# Reading a nanobody interface with ACP phosphodiesterase

The starting design is a 120-residue nanobody that rests all three of its CDR loops on a mostly helical surface of ACP phosphodiesterase from Alteromonadaceae.

Target sequence: MGTANLNYLAHIQLAHHSGTSKLGNFLGDFVKGYDLSRFPVSIQQGIELHRAIDSYTDNHPITADLRRLFPPELRRMAGVIIDVYFDHLLCRQWHCYNTNVQSEVLDGFYAELAATQLSVGPRFDRVKQGLIEYRWLTDYAEIEGVIRAYQHIEQRLKGKIRFADGAATLITHRHKEMHHAFEQLYPQLQQFVVKKTTNC

Starting nanobody: QVQLQESGGGLVQPGGSLRLSCAASGLTTNKYLMSWYRQAPGKERELVATTGGSESSTQYADSVKGRFTISRDNAKNTVSLQMNSLKPEDTAVYYCNLFYVVASPDIDYWGQGTQVTVSS

This is the structural model for those sequences.
Amino acid sequence: MGTANLNYLAHIQLAHHSGTSKLGNFLGDFVKGYDLSRFPVSIQQGIELHRAIDSYTDNHPITADLRRLFPPELRRMAGVIIDVYFDHLLCRQWHCYNTNVQSEVLDGFYAELAATQLSVGPRFDRVKQGLIEYRWLTDYAEIEGVIRAYQHIEQRLKGKIRFADGAATLITHRHKEMHHAFEQLYPQLQQFVVKKTTNC
Amino acid sequence: QVQLQESGGGLVQPGGSLRLSCAASGLTTNKYLMSWYRQAPGKERELVATTGGSESSTQYADSVKGRFTISRDNAKNTVSLQMNSLKPEDTAVYYCNLFYVVASPDIDYWGQGTQVTVSS
């Protein structure tokens, strides 16, 4: 829970950026195990890239430096706090990282999602259904959406880990450091995925 | 804090009808899926019906298609399951489930369950 992993939107943008399957990258959060042979090759490549992105991000010095700014009481939730906030920054700074408008990239993803007949599992089915119904990947574009996400996660924890108010304060008071970390990390991620997919 | 309260279970004869209701409280968004699951003695919990609030997001298990209807009232944050033409094999504990779709990781909540018994 304390490790920073990118959220759904970042994986979709990085798939678009690298010319790999957006659906395949998305499925990296749902497909377990090494054996991917039941999936088409483009999906296999997407899942593998998703896993490489998570490993790269989790092991990156920028991620480690950012976590050290968190007060001790927020450190066990640092990964969640960073993941949601970075999706917010990606929404707000989309034009800095992509030549296509956001709606075009996401419409392509939703089209793949709606068309797929892949059998992945009940968690994927529920997330797919919710995404098609509510198209919520851009809910984090506003800071209020980020704060609501923290509050929902805290409610799931039934008050055992009280972090949402502290997280809201942290992203306000440390926004410059959060922005700087994102602005240094994300271009490196974009370079990483292009190099990974062109070098095979 | 999200809480789910089921009601409407009971004893009914084969061919009869029951209507289950589930009231949700503590919600901070209307972006959720609501579902009914059931678990018969000695069996695994299975999906019965799910809805996001639109016709295209509504799905039913094959065993209940044509007999059960799920509906949702967003103003009251309730979901109902109309169960018609009940059979003894529909006997189970029925559970309400709410799945938030606005956060990662995905978050769901479960009710305590309500017993449905179909017996002559």

Residues are numbered sequentially along each chain, without an antibody numbering scheme. CDR1 reaches target Y134, D139 and H152, while CDR2 hydrogen-bonds to target Q129, E133 and Y134. CDR3 lays hydrophobic side chains against target V127, W136 and I153 and pairs its aspartates with target R123 and R126.

Nothing here is measured: structures are predicted, and each effect is judged by a computed interface score. Every round alters the best design so far, called the template.

## 1. Y100F/I107L

What happens when CDR3 takes the conservative pair Y100F/I107L? The predicted effect is negative. Binder F100 loses the tyrosine's contact with target H152, and L107 shifts from target H152 and I153 toward Q155, keeping R156. A new hydrogen bond from binder N97 to target R126 apparently does not compensate.

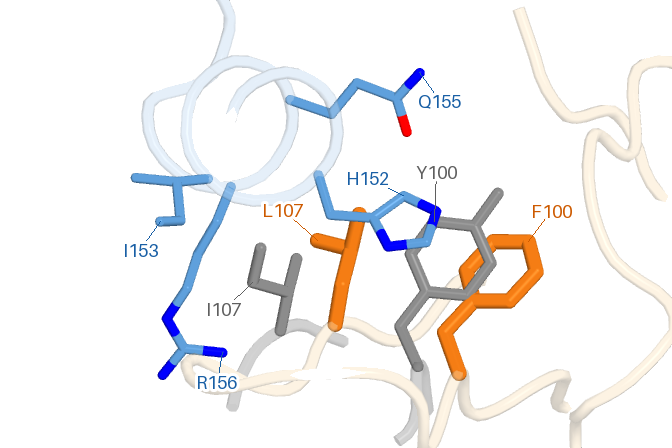
Y100F/I107L near target H152, I153, Q155 and R156, with old side chains gray, new ones orange and target residues blue. Throughout, dashed lines are the polar contacts of just the one model drawn; the text goes by what most predictions agree on, which may be fewer bonds.

## 2. K31S/S57R

How does K31S/S57R, which moves a positive charge from CDR1 to CDR2, fare? It is predicted to destabilize the complex greatly, and the nanobody cannot be placed reliably. Serine cannot reproduce binder K31's salt bridge to target D139, and arginine may crowd target Q129 and E133, where binder S57 makes hydrogen bonds.

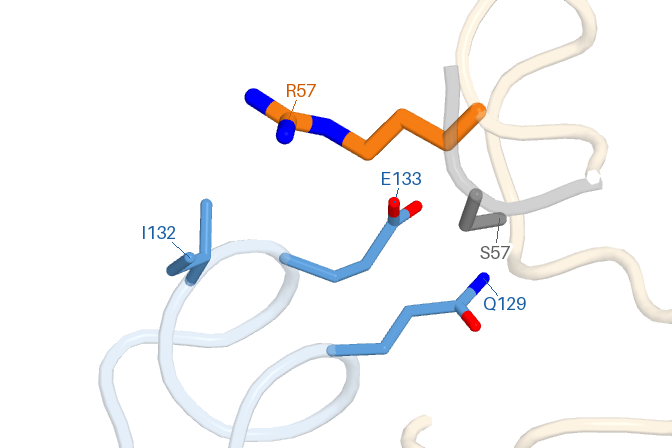
S57R beside target Q129, I132 and E133.

## 3. G52N/G53Y/Y100D

What follows from G52N/G53Y/Y100D? The variant is far inferior by the score, with no dependable binding geometry. In the template, binder G52 hydrogen-bonds through its backbone to target Y134, G53 grazes target E133, and Y100 leans on target H152. Added bulk may distort the glycine turn, though the lost aromatic ring could also matter.

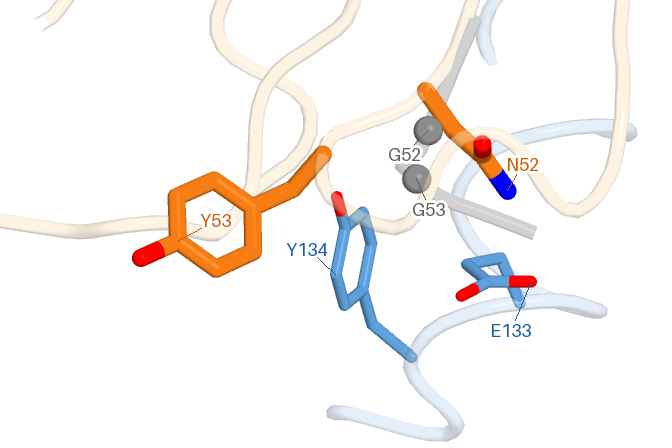
G52N/G53Y beside target E133 and Y134.

## 4. G26D/T28N/K31R

Does reworking CDR1 with G26D/T28N/K31R make a difference? It is predicted to destabilize the complex. Binder N28 still hydrogen-bonds to target H152, R31 retains target Y134 and D139, and position 26 has no lasting contact either way. The contacts do not explain the decline.

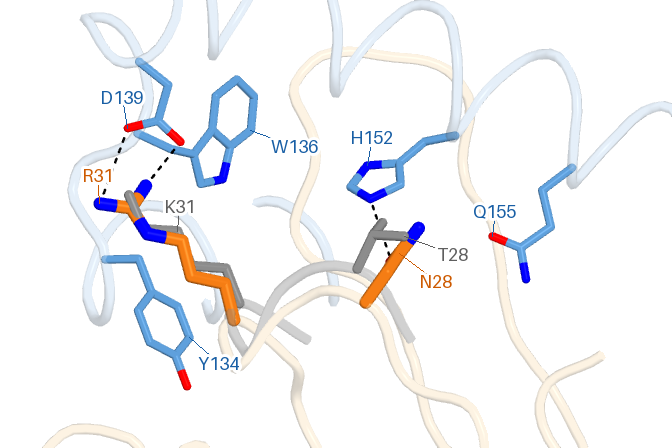
T28N/K31R with target Y134, D139 and H152.

## 5. T28L/I107G

What does T28L/I107G do, adding a hydrophobic side chain to CDR1 and removing one from CDR3? Its predicted effect is positive, and it becomes the template. Binder L28 trades a hydrogen bond to target H152 for packing along Q151, H152 and Q155, while G107 only brushes target R156. Hydrogen bonds also appear from binder G26 to target Q155 and from binder N97 to target R126. These gains may outweigh the lost isoleucine packing.

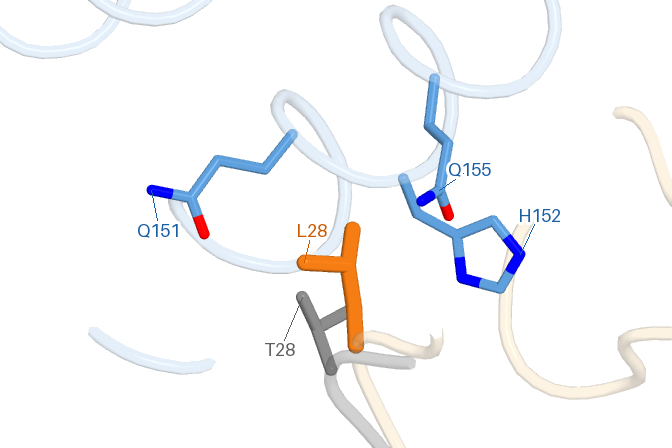
T28L beside target Q151, H152 and Q155.

## 6. S57H/Y100S

How does the new template respond to S57H/Y100S? The predicted effect is strongly negative. Binder H57 preserves the serine's contacts with target Q129 and E133, but S100 lets go of target H152. Binder G26 and L28 lose target Q155, and R72 loses target Y134. The missing ring is a plausible cause, though it is not tested alone.

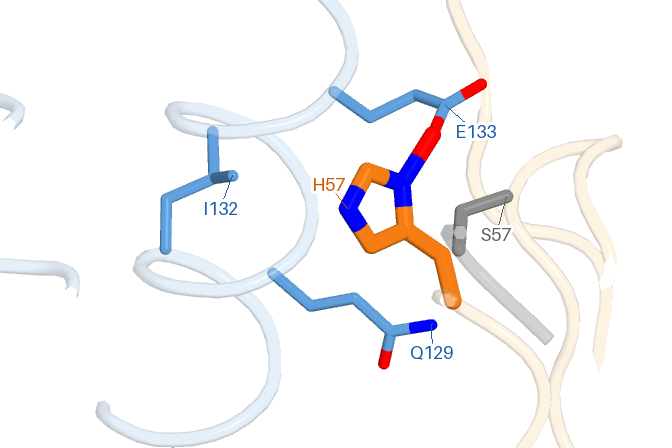
S57H beside target Q129, I132 and E133.

## 7. V101L/S104R/P105I

What comes of enlarging the CDR3 tip with V101L/S104R/P105I? It is predicted to stabilize the complex greatly, and all three replacements are carried forward. Binder L101 lies against target Y8, V127 and W136, whereas valine rested on G130 and Y134. Binder R104 reaches target N5 and forms a salt bridge with D83, where serine made only glancing contact. Binder I105 meets target R156 in place of I153, and binder K31 and F99 gain contact with target W136. Fuller packing and charge pairing probably share the credit.

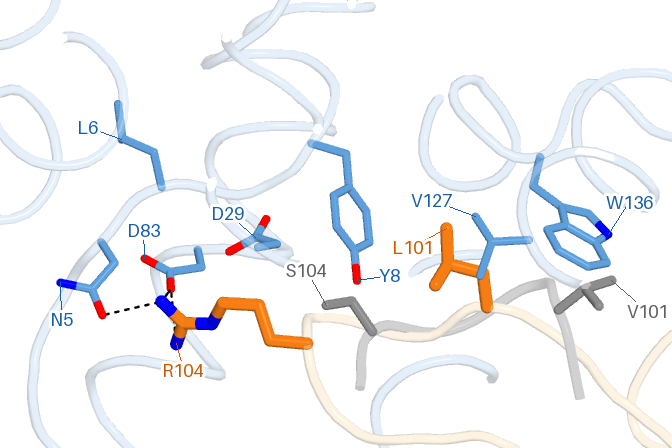
V101L/S104R among target N5, Y8, D83, V127 and W136.

## 8. N30Y/Y100F/R104Y

Where does the aromatic set N30Y/Y100F/R104Y lead? To a design that is inferior by the score. Binder F100 keeps its packing with target W136 and H152 but, lacking a hydroxyl, loses the hydrogen bond to D139. Binder Y104 touches target V80 and D83 without a salt bridge, and position 30 still only skims target Y134. The lost polar interactions are the likely cost.

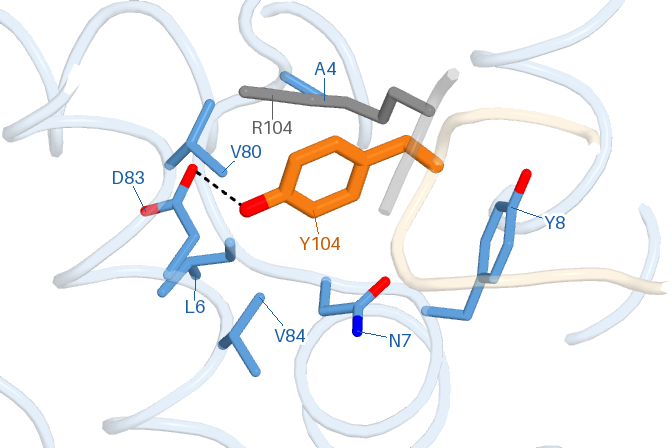
R104Y near target Y8, V80 and D83.

## 9. L28S/F99D/Y109W

What is the effect of L28S/F99D/Y109W? A large destabilization of the complex is predicted. Binder D99 forms salt bridges with target R123, R126 and R156 but gives up the ring's packing against R126, V127 and W136. Binder S28 hydrogen-bonds to target H152 and Q155, and W109 leaves target H152 for Q155 and K158, retaining R156. Binder K31 and Y100 also lose target W136, suggesting that added charge pairs cannot replace the packing there.

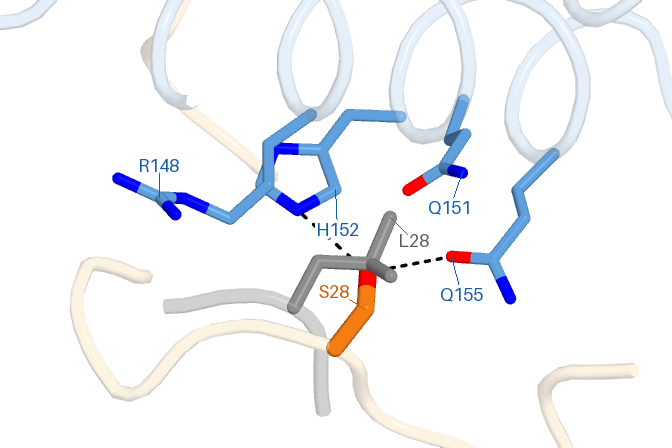
L28S beside target R148, Q151, H152 and Q155.

## 10. L33G/R104G

How do the glycines of L33G/R104G compare with the template? They are far inferior by the score, and the docking becomes uncertain. Binder L33 normally covers target R126, Q129 and G130, while R104 pairs with target D83. Removing both side chains probably takes away support at separate parts of the site.

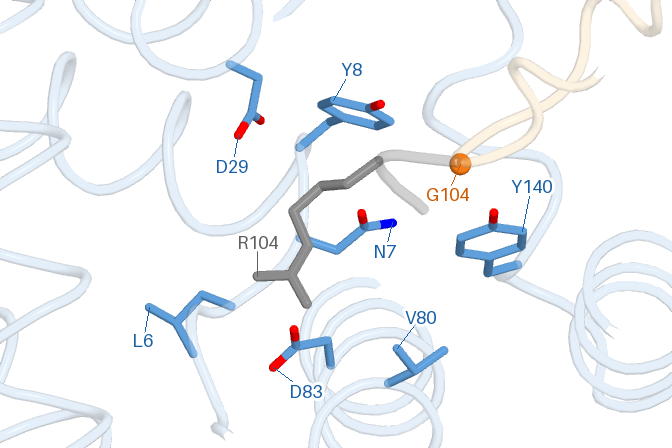
R104G, overlaid on the template's pose, near target Y8, D29 and D83.

## 11. Y100Q/D108E

Does Y100Q/D108E shift the balance? The predicted effect is negative. The longer binder E108 bridges to target R156 as well as R126, but Q100 keeps only target W136, losing H152 and D139. Binder L28 and K31 also shed packing, so the tyrosine may help to seat CDR1.

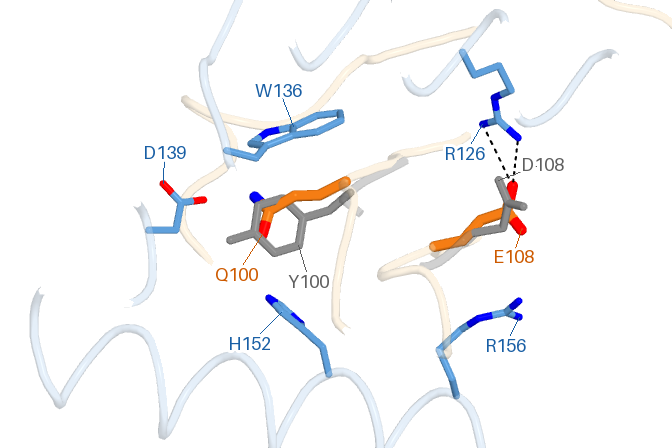
Y100Q/D108E with target R126, W136, D139, H152 and R156.

## 12. N97Y/F99A

What if N97Y/F99A moves an aromatic ring earlier in CDR3? This is predicted to destabilize the complex severely, and no trustworthy arrangement emerges. Alanine is too short to cover target R126, V127 and W136 as binder F99 does. Tyrosine at binder position 97, previously just within reach of target R126, appears to be no substitute.

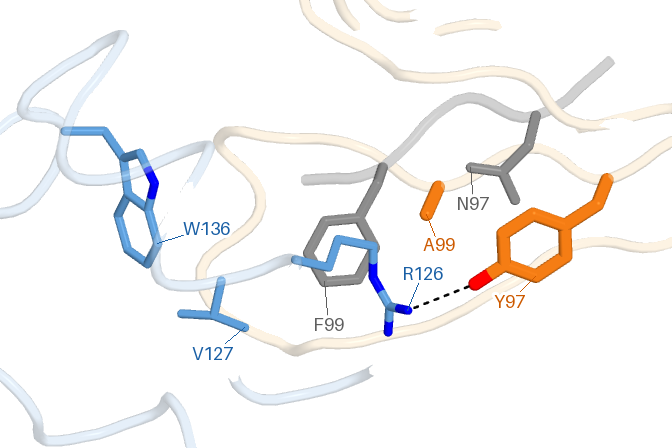
N97Y/F99A near target R126, V127 and W136.

## 13. K31V/Y32V/L33G

How does CDR1 take the smaller side chains of K31V/Y32V/L33G? The predicted effect is strongly negative, with the nanobody's position left unresolved. In the template, binder K31 engages target Y134, W136 and D139, Y32 bonds to target Y134 and H152, and L33 lines the helix around target G130. Too much of this surface is probably removed at once.

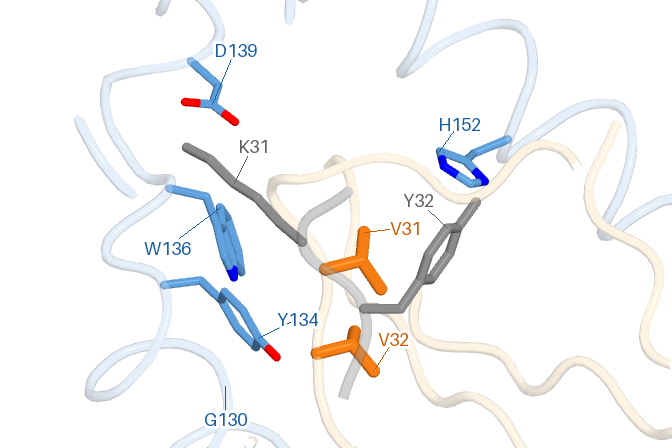
K31V/Y32V near target Y134, W136, D139 and H152.

## 14. G52R/N97G/F99I

And G52R/N97G/F99I? It is far inferior by the score and yields no credible placement. Arginine may not fit where binder G52 approaches target Y134, and isoleucine lacks the flat face that binder F99 offers target R126, V127 and W136. Binder N97 has little contact to lose, though glycine could loosen the loop.

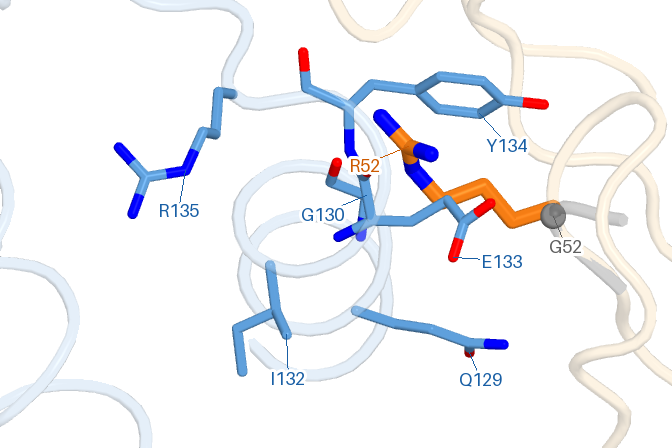
G52R, overlaid on the template's pose, near target Q129, E133 and Y134.

## 15. Y100L/G107E

Which way does Y100L/G107E move the design? It is predicted to destabilize the complex. Binder L100 holds target H152 but loses W136 and D139, while E107 settles against target R156. Binder F99 also loses target W136, and R104 exchanges its salt bridge to target D83 for hydrogen bonds to the target backbone. Thinner coverage of W136 may again be responsible.

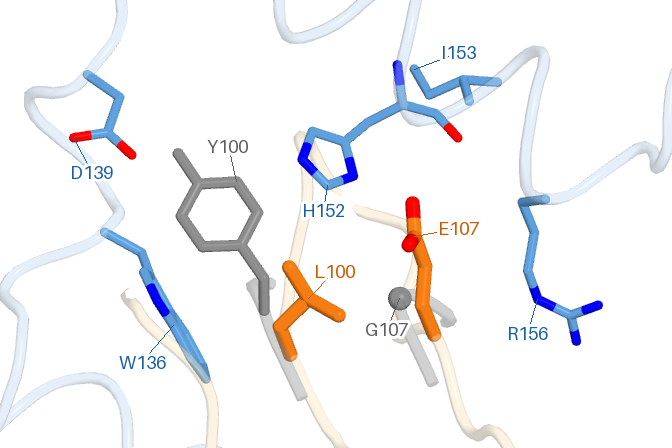
Y100L/G107E with target W136, D139, H152 and R156.

## 16. L28T/G107I

What happens when L28T/G107I reverses round 5? The result is superior by the score and becomes the template. Binder T28 swaps packing for its original hydrogen bond to target H152, and I107 rests on target R156. Binder Q59 gains target Q129, and R104 bonds to the backbone of target N5 and L6. Since the opposite change helped earlier, the preferred pair appears to depend on the CDR3 tip.

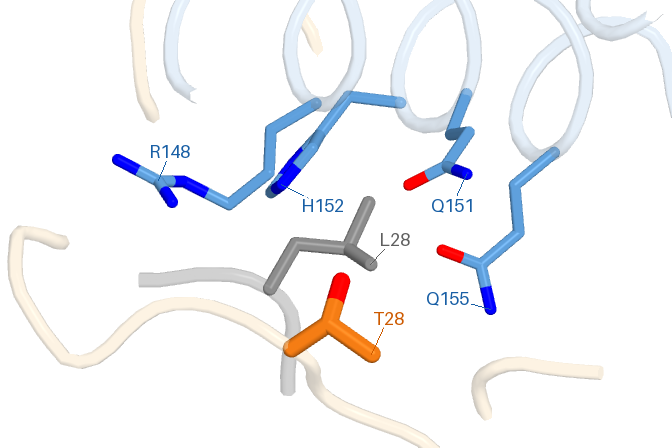
L28T beside target R148, Q151, H152 and Q155.

## What the predictions favor

The best design comes from round 16. It has a confidently modelled interface and is far superior to the start by the score, yet differs from it only by V101L/S104R/P105I.

Final nanobody: QVQLQESGGGLVQPGGSLRLSCAASGLTTNKYLMSWYRQAPGKERELVATTGGSESSTQYADSVKGRFTISRDNAKNTVSLQMNSLKPEDTAVYYCNLFYLVARIDIDYWGQGTQVTVSS

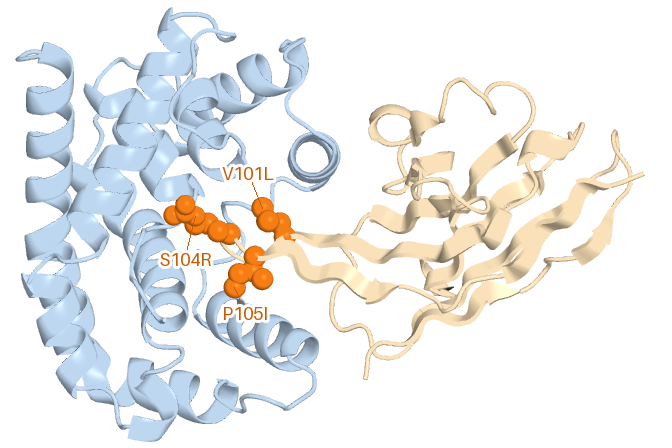
The final complex, with the target pale blue, the binder pale orange and the V101L/S104R/P105I side chains as orange spheres.

Every round combines replacements, so preferences at single positions are inferences. The predictions favor a hydrophobic center, with binder F99, Y100 and L101 around target W136, and binder I105 against target V80, I153 and R156. Tyrosine seems especially suited to position 100, since every variant without it fares worse, even those with phenylalanine.

Around that center, the predictions favor complementary charges. Binder K31 pairs with target D139, and binder D106 and D108 face target R123 and R126. Binder R104 ends up paired with target D29 and D54 rather than D83, so a long, positive side chain looks useful there, although its exact partner is less certain. Binder L33 supplies nonpolar packing, while small CDR2 residues at positions 52, 54 and 57 hydrogen-bond along target Q129, E133 and Y134. Binder positions 28 and 107 are best judged together with the CDR3 tip.

The predictions argue against adding bulk at binder G52, trimming K31 or L33, and giving up the rings at positions 99 and 100, even when new salt bridges come in exchange.